The target was the C6orf136 homolog of Macaca mulatta, an uncharacterized protein.

Target sequence: MEEHLSVMYERLRQELPKLFLQSHDYSLYSLDVEFINEILNIRTKGRTWYILSLTLCRFLAWNYFSQLRLEVLQLTRHPENWTLQARWRLVGLPVHLLFLRFYKRDKDELYRTYDAYSTFYLNSSGLICRHRLDKLMPSHSPPTPVKKLLVGALVALGLSEPEPNLNLCSKP

Starting binder sequence: NDDDEIDAEIERRMAAAWAKIQEKMPAIVEGDPSQRDQNMRELVYYASQFTSLLILRDIRAELQ

Modelled complex:
């Protein structure tokens, strides 16, 4: 099991920067992989569904942004629950802000960043059987509403103490 | 007001395009393979429509 995590860690180090931007090696995934997208509130089962979902996301992102890159901020192995966890950042220039660059002195203010958290669950064969995608809200928005910020703080405190969760996908 | 009506129409058209996207996805994955190329072309069309409307919405937000 730990060997599977180490092999997948090295593969994901290479593949994650590509995940939403270009072709991805889907042989890393089981045929029955579940995709849980909490950002769009979408859940799918099956590798064909996963491929189509990511292809759609990639298409939408490349049409909305004139410049786009993905940075992997952290990738960690978690043997206690057979997972790999990634924090990543999408940095992009929305196409509608491109023309404002002619009137702005600080062009860096036009770029948008979107942070997200992916959890990849491995099965006994060492394939990814579940990918859970969660968005981490940018902390720099005005707190609209204060209740969202308070809920976020409570969740952060709870997440700092969660019990290990052994989640194994359905068999391949 | 007129801006509220325009923004509501944009949202309505975005929801309609998204519904079409959701209709085409199972047709591609689980439907007739002989229709896959056409269903993919329709998915691309509605995804492009959705993105154009999203861009329009965000342009309006910048101007207000």
């Amino acid at each position: 099991m730990e060997e599977h995590l180490s092999v997948m860690y090295e593969r994901l180090r290479q593949e994650l920067p590509k995940l939403f931007l270009q072709s991805h090696d889907y042989s890393l995934y089981s045929l029955d992989v579940e995709f849980i997208n909490e950002i769009l509130n979408i859940r799918t089962k099956g590798r064909t569904w996963y491929i189509l979902s990511l292809t759609l996301c990639r298409f939408l992102a490349w049409n909305y942004f004139s410049q786009l890159r993905l940075e992997v901020l952290q990738l960690t192995r978690h043997p206690e629950n057979w997972t790999l966890q990634a924090r990543w950042r999408l940095v992009g220039l929305p196409v509608h802000l491109l023309f404002l660059r002619f009137y702005k002195r600080d062009k860096d203010e036009l770029y948008r960043t979107y942070d997200a958290y992916s959890t990849f669950y491995l099965n006994s064969s060492g394939l990814i059987c579940r990918h859970r995608l969660d968005k981490l809200m940018p902390s720099h928005s005005p707190p609209t509403p204060v209740k969202k910020l308070l809920v976020g703080a409570l969740v952060a405190l709870g997440l700092s103490e969660p019990e290990p969760n052994l989640n194994l996908c359905s068999k391949p | 007001n007129d801006d509220d009506e325009i923004d509501a129409e944009i949202e309505r058209r975005m929801a309609a395009a998204w519904a079409k996207i959701q209709e085409k996805m199972p047709a591609i994955v689980e439907g007739d393979p002989s229709q896959r190329d056409q269903n993919m072309r329709e998915l691309v069309y509605y995804a492009s429509q959705f993105t154009s409307l999203l861009i329009l919405r965000d342009i309006r937000a910048e101007l207000q």

Every structure, and every gain, loss or tie described here, was computed rather than measured.

## Mutant 1: Met40Phe

Met40Phe, in the binder's second helix, probably weakened the modelled interaction, so the starting design remained the template. Methionine had only grazed target Leu52, and phenylalanine merely brushed Leu52 and Thr55. The binder shifted, and residues further along the helix lost contacts with target Tyr64, Val95 and Leu97, which may have been the cost.

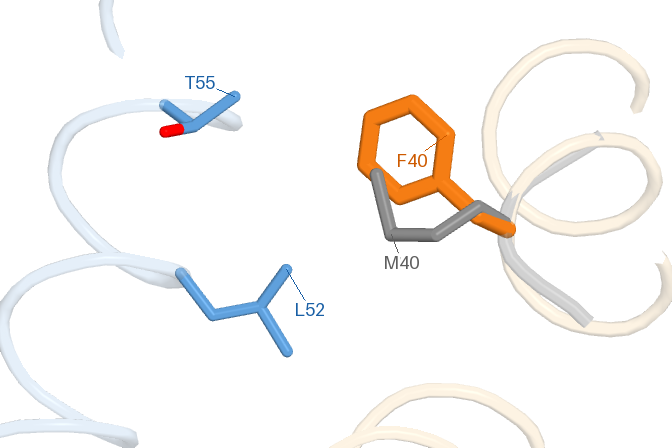
Met40Phe near target Leu52 and Thr55, with the old binder overlaid on the new pose, the old side chain gray, the new one orange and target residues blue. Dashes in these pictures mark polar contacts in a single prediction; some don't hold up in repeat predictions, and the text doesn't count them.

## Mutant 2: Val29Ala

Val29Ala, in the first helix, scored below the template and was dropped. Valine had rested against target Thr48 and Trp49, whereas alanine reached only Trp49. The pose moved and binder Pro26 also lost Trp49, suggesting that valine's branched hydrophobic side chain helped seat this end of the helix.

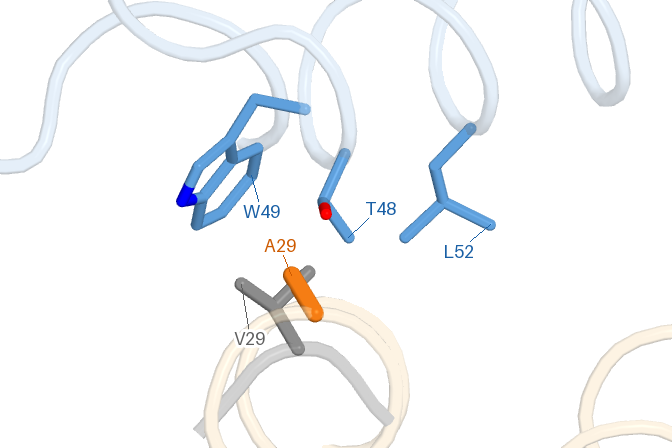
Val29Ala beside target Thr48, Trp49 and Leu52, with the old binder overlaid.

## Mutant 3: Ile59Tyr

Ile59Tyr, late in the second helix, made the design more likely to bind, by the model, and this mutant became the template. Both side chains lay against target His96, while binder Trp18 gained a contact with target Leu159. An aromatic ring may suit the histidine's flat face, but the contacts did not clearly explain the gain.

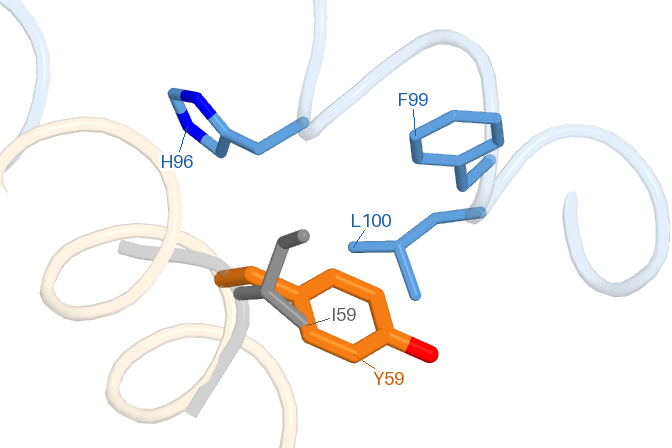
Ile59Tyr with target His96, Phe99 and Leu100, with the old binder overlaid.

## Mutant 4: Val29Arg, Phe50Trp and Thr51Trp

Together, Val29Arg, Phe50Trp and Thr51Trp scored far below the template and were discarded. Previously, binder Val29 had met target Thr48 and Trp49, while on the second helix Phe50 had skimmed target Ala156 and Thr51 had met target Asn63 and Tyr64. The mutant could not be placed reliably. Either a charge replacing valine or crowding by two tryptophans could have been responsible.

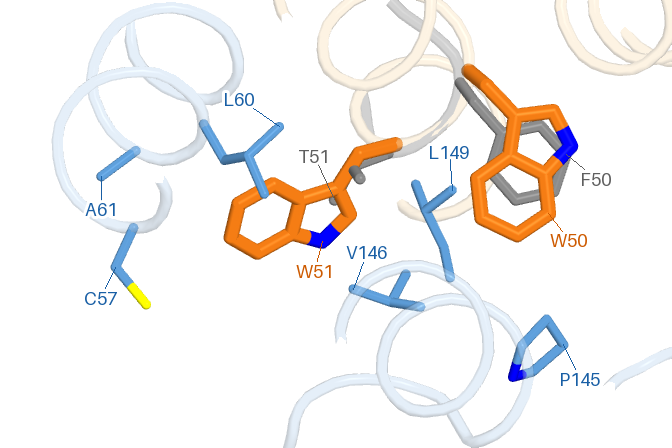
Thr51Trp and Phe50Trp with target Cys57, Leu60, Ala61, Pro145, Val146 and Leu149, with the old binder overlaid.

## Mutant 5: Met14Ile

With Met14Ile, in the first helix, the modelled interaction got slightly stronger, and the change entered the template. Neither residue touched the target consistently, so the contacts left this small gain unexplained.

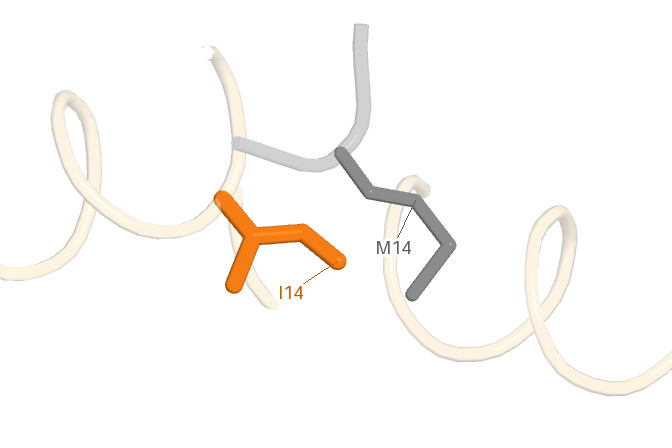
Met14Ile, with no target residue close enough to draw.

## Mutant 6: Phe50Tyr, Thr51Leu and Leu54Ile

The second-helix changes Phe50Tyr, Thr51Leu and Leu54Ile left the design less likely to bind, by the model, and were not kept. Tyr50 retained phenylalanine's contact with target Leu60 and added hydrogen bonds to the backbone of target Leu149 and Leu150. Leu51 still met target Asn63 and Tyr64, and Ile54 kept target Tyr64 while adding Leu150. The pose shifted, and the extra hydrogen bonds brought no net benefit, though no single change could be blamed.

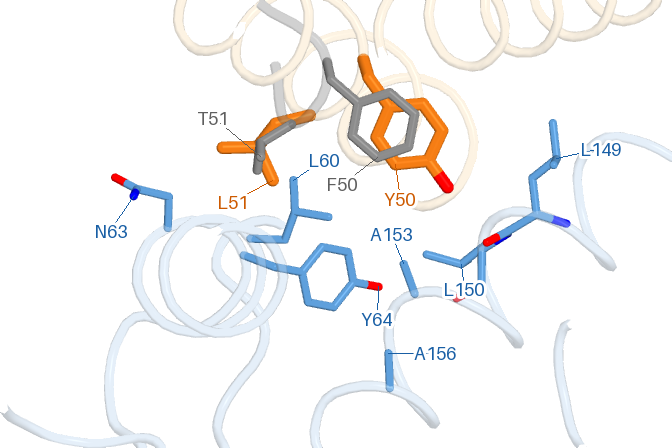
Phe50Tyr and Thr51Leu among target Leu60, Asn63, Tyr64, Leu149, Leu150, Ala153 and Ala156.

## Mutant 7: Ala15Lys, Gln22Leu and Thr51Val

The mutant carrying Ala15Lys, Gln22Leu and Thr51Val scored above the template and replaced it. First-helix positions 15 and 22 had no lasting target contact before or after. Valine kept threonine's contacts with target Asn63 and Tyr64, while binder Tyr59 lost target His96. Trading a hydroxyl for a methyl at similar size may have suited the ring of Tyr64, but that change was never tested alone.

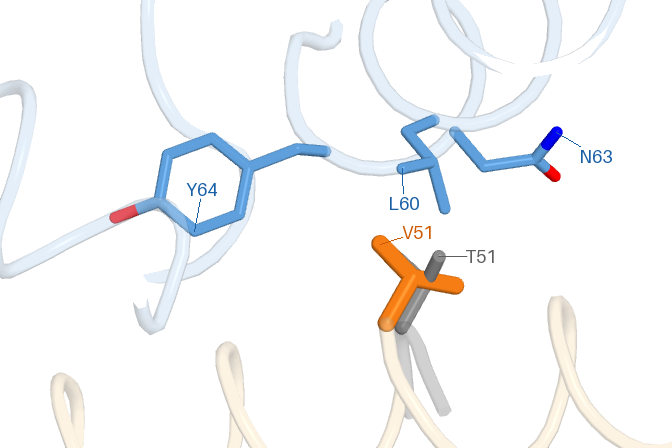
Thr51Val beside target Leu60, Asn63 and Tyr64.

## Mutant 8: Lys15Thr

Lys15Thr left the modelled interaction about as strong as before, and the template kept lysine. Neither side chain engaged the target steadily. The pose shifted, bringing binder Trp18 to target Leu40 and taking binder Tyr59 off target Phe99. The tie suggested that a positive charge at position 15 was dispensable.

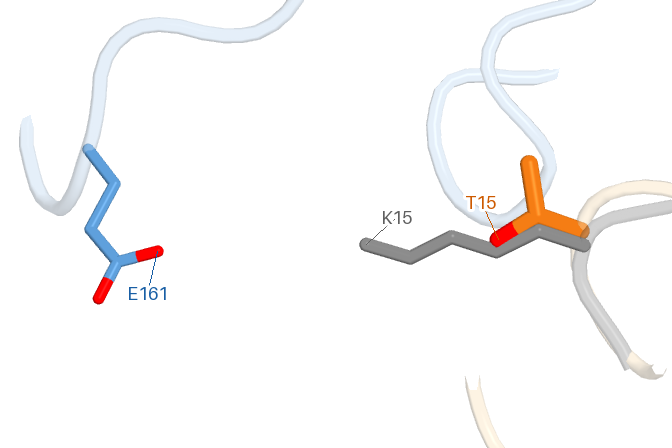
Lys15Thr near target Glu161.

## Mutant 9: Pro26Glu, Ser48Gln and Tyr59Ile

Combining Pro26Glu, Ser48Gln and Tyr59Ile gave a mutant that scored roughly level with the template, which was retained. In the first helix, Glu26 leaned on target Trp49 as proline had. In the second, the longer Gln48 settled against target Phe59, which serine had hardly reached, and Ile59 met target His96 where tyrosine had met Phe99. Elsewhere, binder Val44 lost target Phe59 and binder Leu54 lost target Tyr64. Gains and losses may have cancelled, or tyrosine may have mattered less in this template.

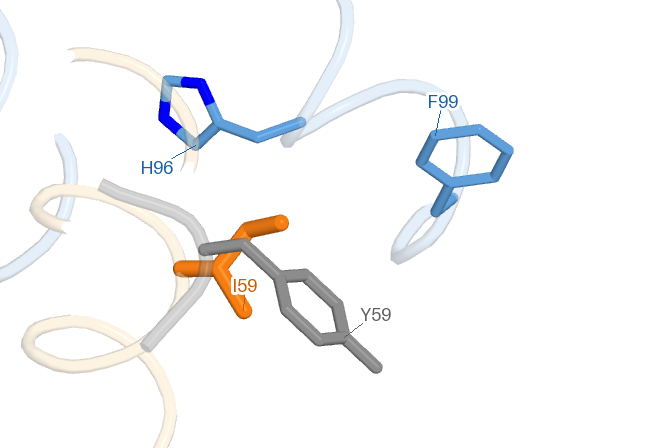
Tyr59Ile with target His96 and Phe99.

## Mutant 10: Arg57Glu

After Arg57Glu, a charge reversal in the second helix, the design was about as likely to bind, by the model, and the change was not adopted. Arginine had contacted target Val155 and hydrogen-bonded to the backbone of Ala156, while glutamate only grazed target Thr144 and Lys147. In the shifted pose, binder Ile14 and Trp18 reached target Val146 and Leu149, respectively. Arginine's contacts thus appeared minor or replaceable.

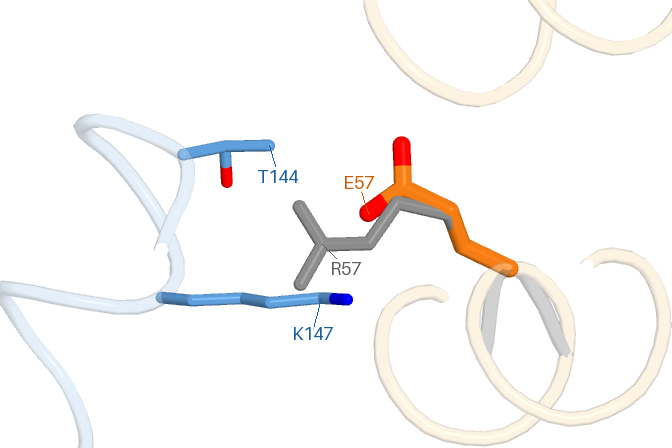
Arg57Glu near target Thr144 and Lys147, with the old binder overlaid.

## Mutant 11: Pro26Glu, Leu54Ile and Tyr59Ile

Pro26Glu, Leu54Ile and Tyr59Ile made little difference to the modelled interaction, so the template stood. Glu26 kept target Trp49 and added a hydrogen bond to target Asn167. Ile54 held target Tyr64 but exchanged Leu157 for Leu149, and binder position 59 again switched from target Phe99 to His96. As in mutant 6, new hydrogen bonding in a shifted pose came without an overall gain.

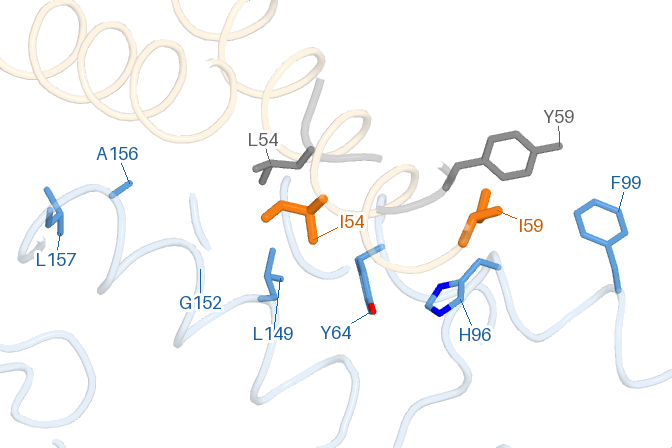
Leu54Ile and Tyr59Ile with target Tyr64, His96, Phe99, Leu149, Gly152, Ala156 and Leu157.

## Mutant 12: Val29Asn, Leu43Tyr and Ser48Phe

Val29Asn, Leu43Tyr and Ser48Phe made binding far less likely, by the model, and were rejected. No dependable pose emerged. In the template, second-helix Leu43 and Ser48 had lightly touched target Leu52 and Phe59, respectively, and Val29 had covered target Thr48 and Trp49. Losing valine's hydrophobic fit would agree with the alanine and arginine mutants, although the two new rings could also have obstructed the interface.

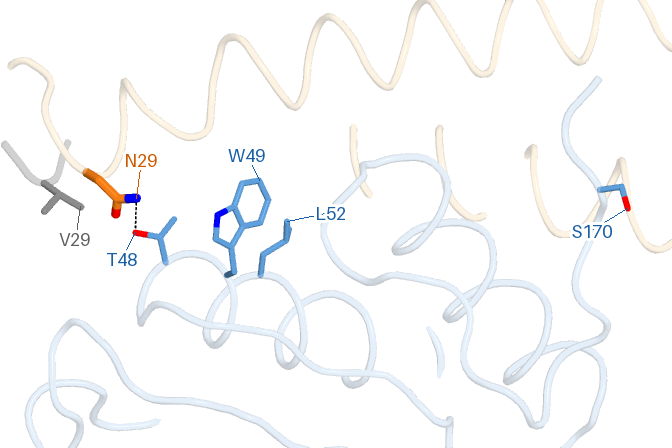
Val29Asn with target Thr48, Trp49, Leu52 and Ser170.

## Mutant 13: Leu54Ile

On its own, Leu54Ile scored about even with the template, and leucine stayed. Isoleucine preserved the contacts with target Tyr64 and Leu157 and added Ala156. Either hydrophobic isomer seemed to serve, which pointed toward binder positions 50 or 51 for the loss in mutant 6, albeit on an earlier template.

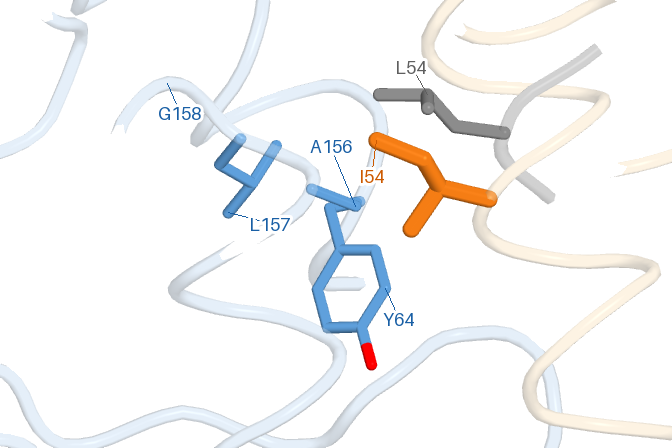
Leu54Ile beside target Tyr64, Ala156, Leu157 and Gly158.

## Mutant 14: Ala47Ile, Ile55Lys and Arg57Thr

With Ala47Ile, Ile55Lys and Arg57Thr, all in the second helix, the modelled interaction got far weaker, and none was kept. Ile47 extended alanine's contact with target Phe59 to Leu56 and Leu60. Lys55 kept target Tyr64 and His96 and hydrogen-bonded to the backbone of Asn63, but lost Val95. Thr57 gave up target Val155 and Ala156 and scarcely reached Lys147.

The binder moved, separating its Ile28 from target Leu52 and its Val29 from target Thr48. Because position 57 had tolerated glutamate, the likelier causes were extra bulk at 47 or a charge in the largely hydrophobic surroundings of 55.

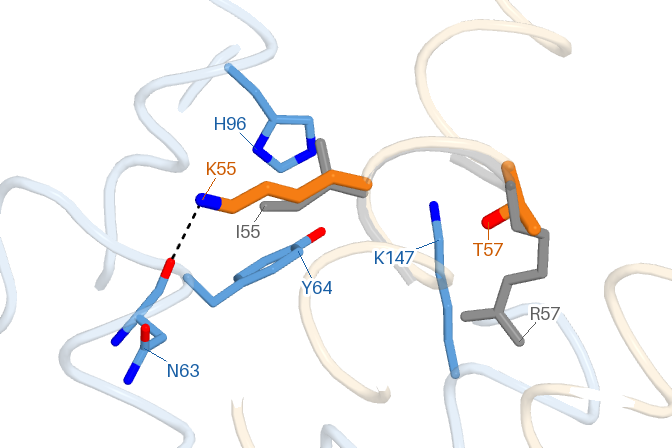
Ile55Lys and Arg57Thr with target Asn63, Tyr64, His96 and Lys147, with the old binder overlaid.

## The resulting design

Mutant 7 was the best overall and scored far above the starting design. It carried Met14Ile, Ala15Lys, Gln22Leu, Thr51Val and Ile59Tyr, and its interface was predicted with confidence.

Final binder sequence: NDDDEIDAEIERRIKAAWAKILEKMPAIVEGDPSQRDQNMRELVYYASQFVSLLILRDYRAELQ

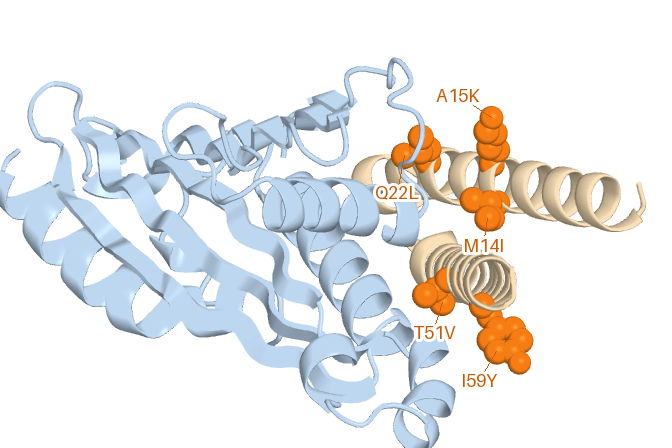
The final complex, with the target pale blue, the binder pale orange and side chains that differ from the start as orange spheres.

## What the predictions favored

The predictions favored a largely hydrophobic face spanning both binder helices. On the first, Trp18, Ile21, Met25, Pro26, Ile28 and Val29 covered target Ile42, Thr48, Trp49, Leu52 and Leu56. Valine at 29 had the clearest support, since every mutant replacing it scored lower.

On the second helix, Val44, Ala47, Phe50, Val51, Leu54 and Ile55 lined target Phe59, Leu60, Asn63, Tyr64 and Val95, while binder Asp58, never varied, hydrogen-bonded to target Tyr64. Leucine and isoleucine both served at 54. Tyrosine at binder position 59, near target His96 and Phe99, helped when introduced alone, though later combinations did about as well without it. Binder positions 15, 26 and 57 tolerated changes in charge.

With the caution that the evidence came from combined changes, the predictions favored compact side chains at binder positions 47 and 51, phenylalanine at 50 and a hydrophobic residue at 55. They argued against polar residues at 29, new aromatic bulk at 43, 48 or 51, a charge at 55, and treating added hydrogen bonds as evidence of a better fit.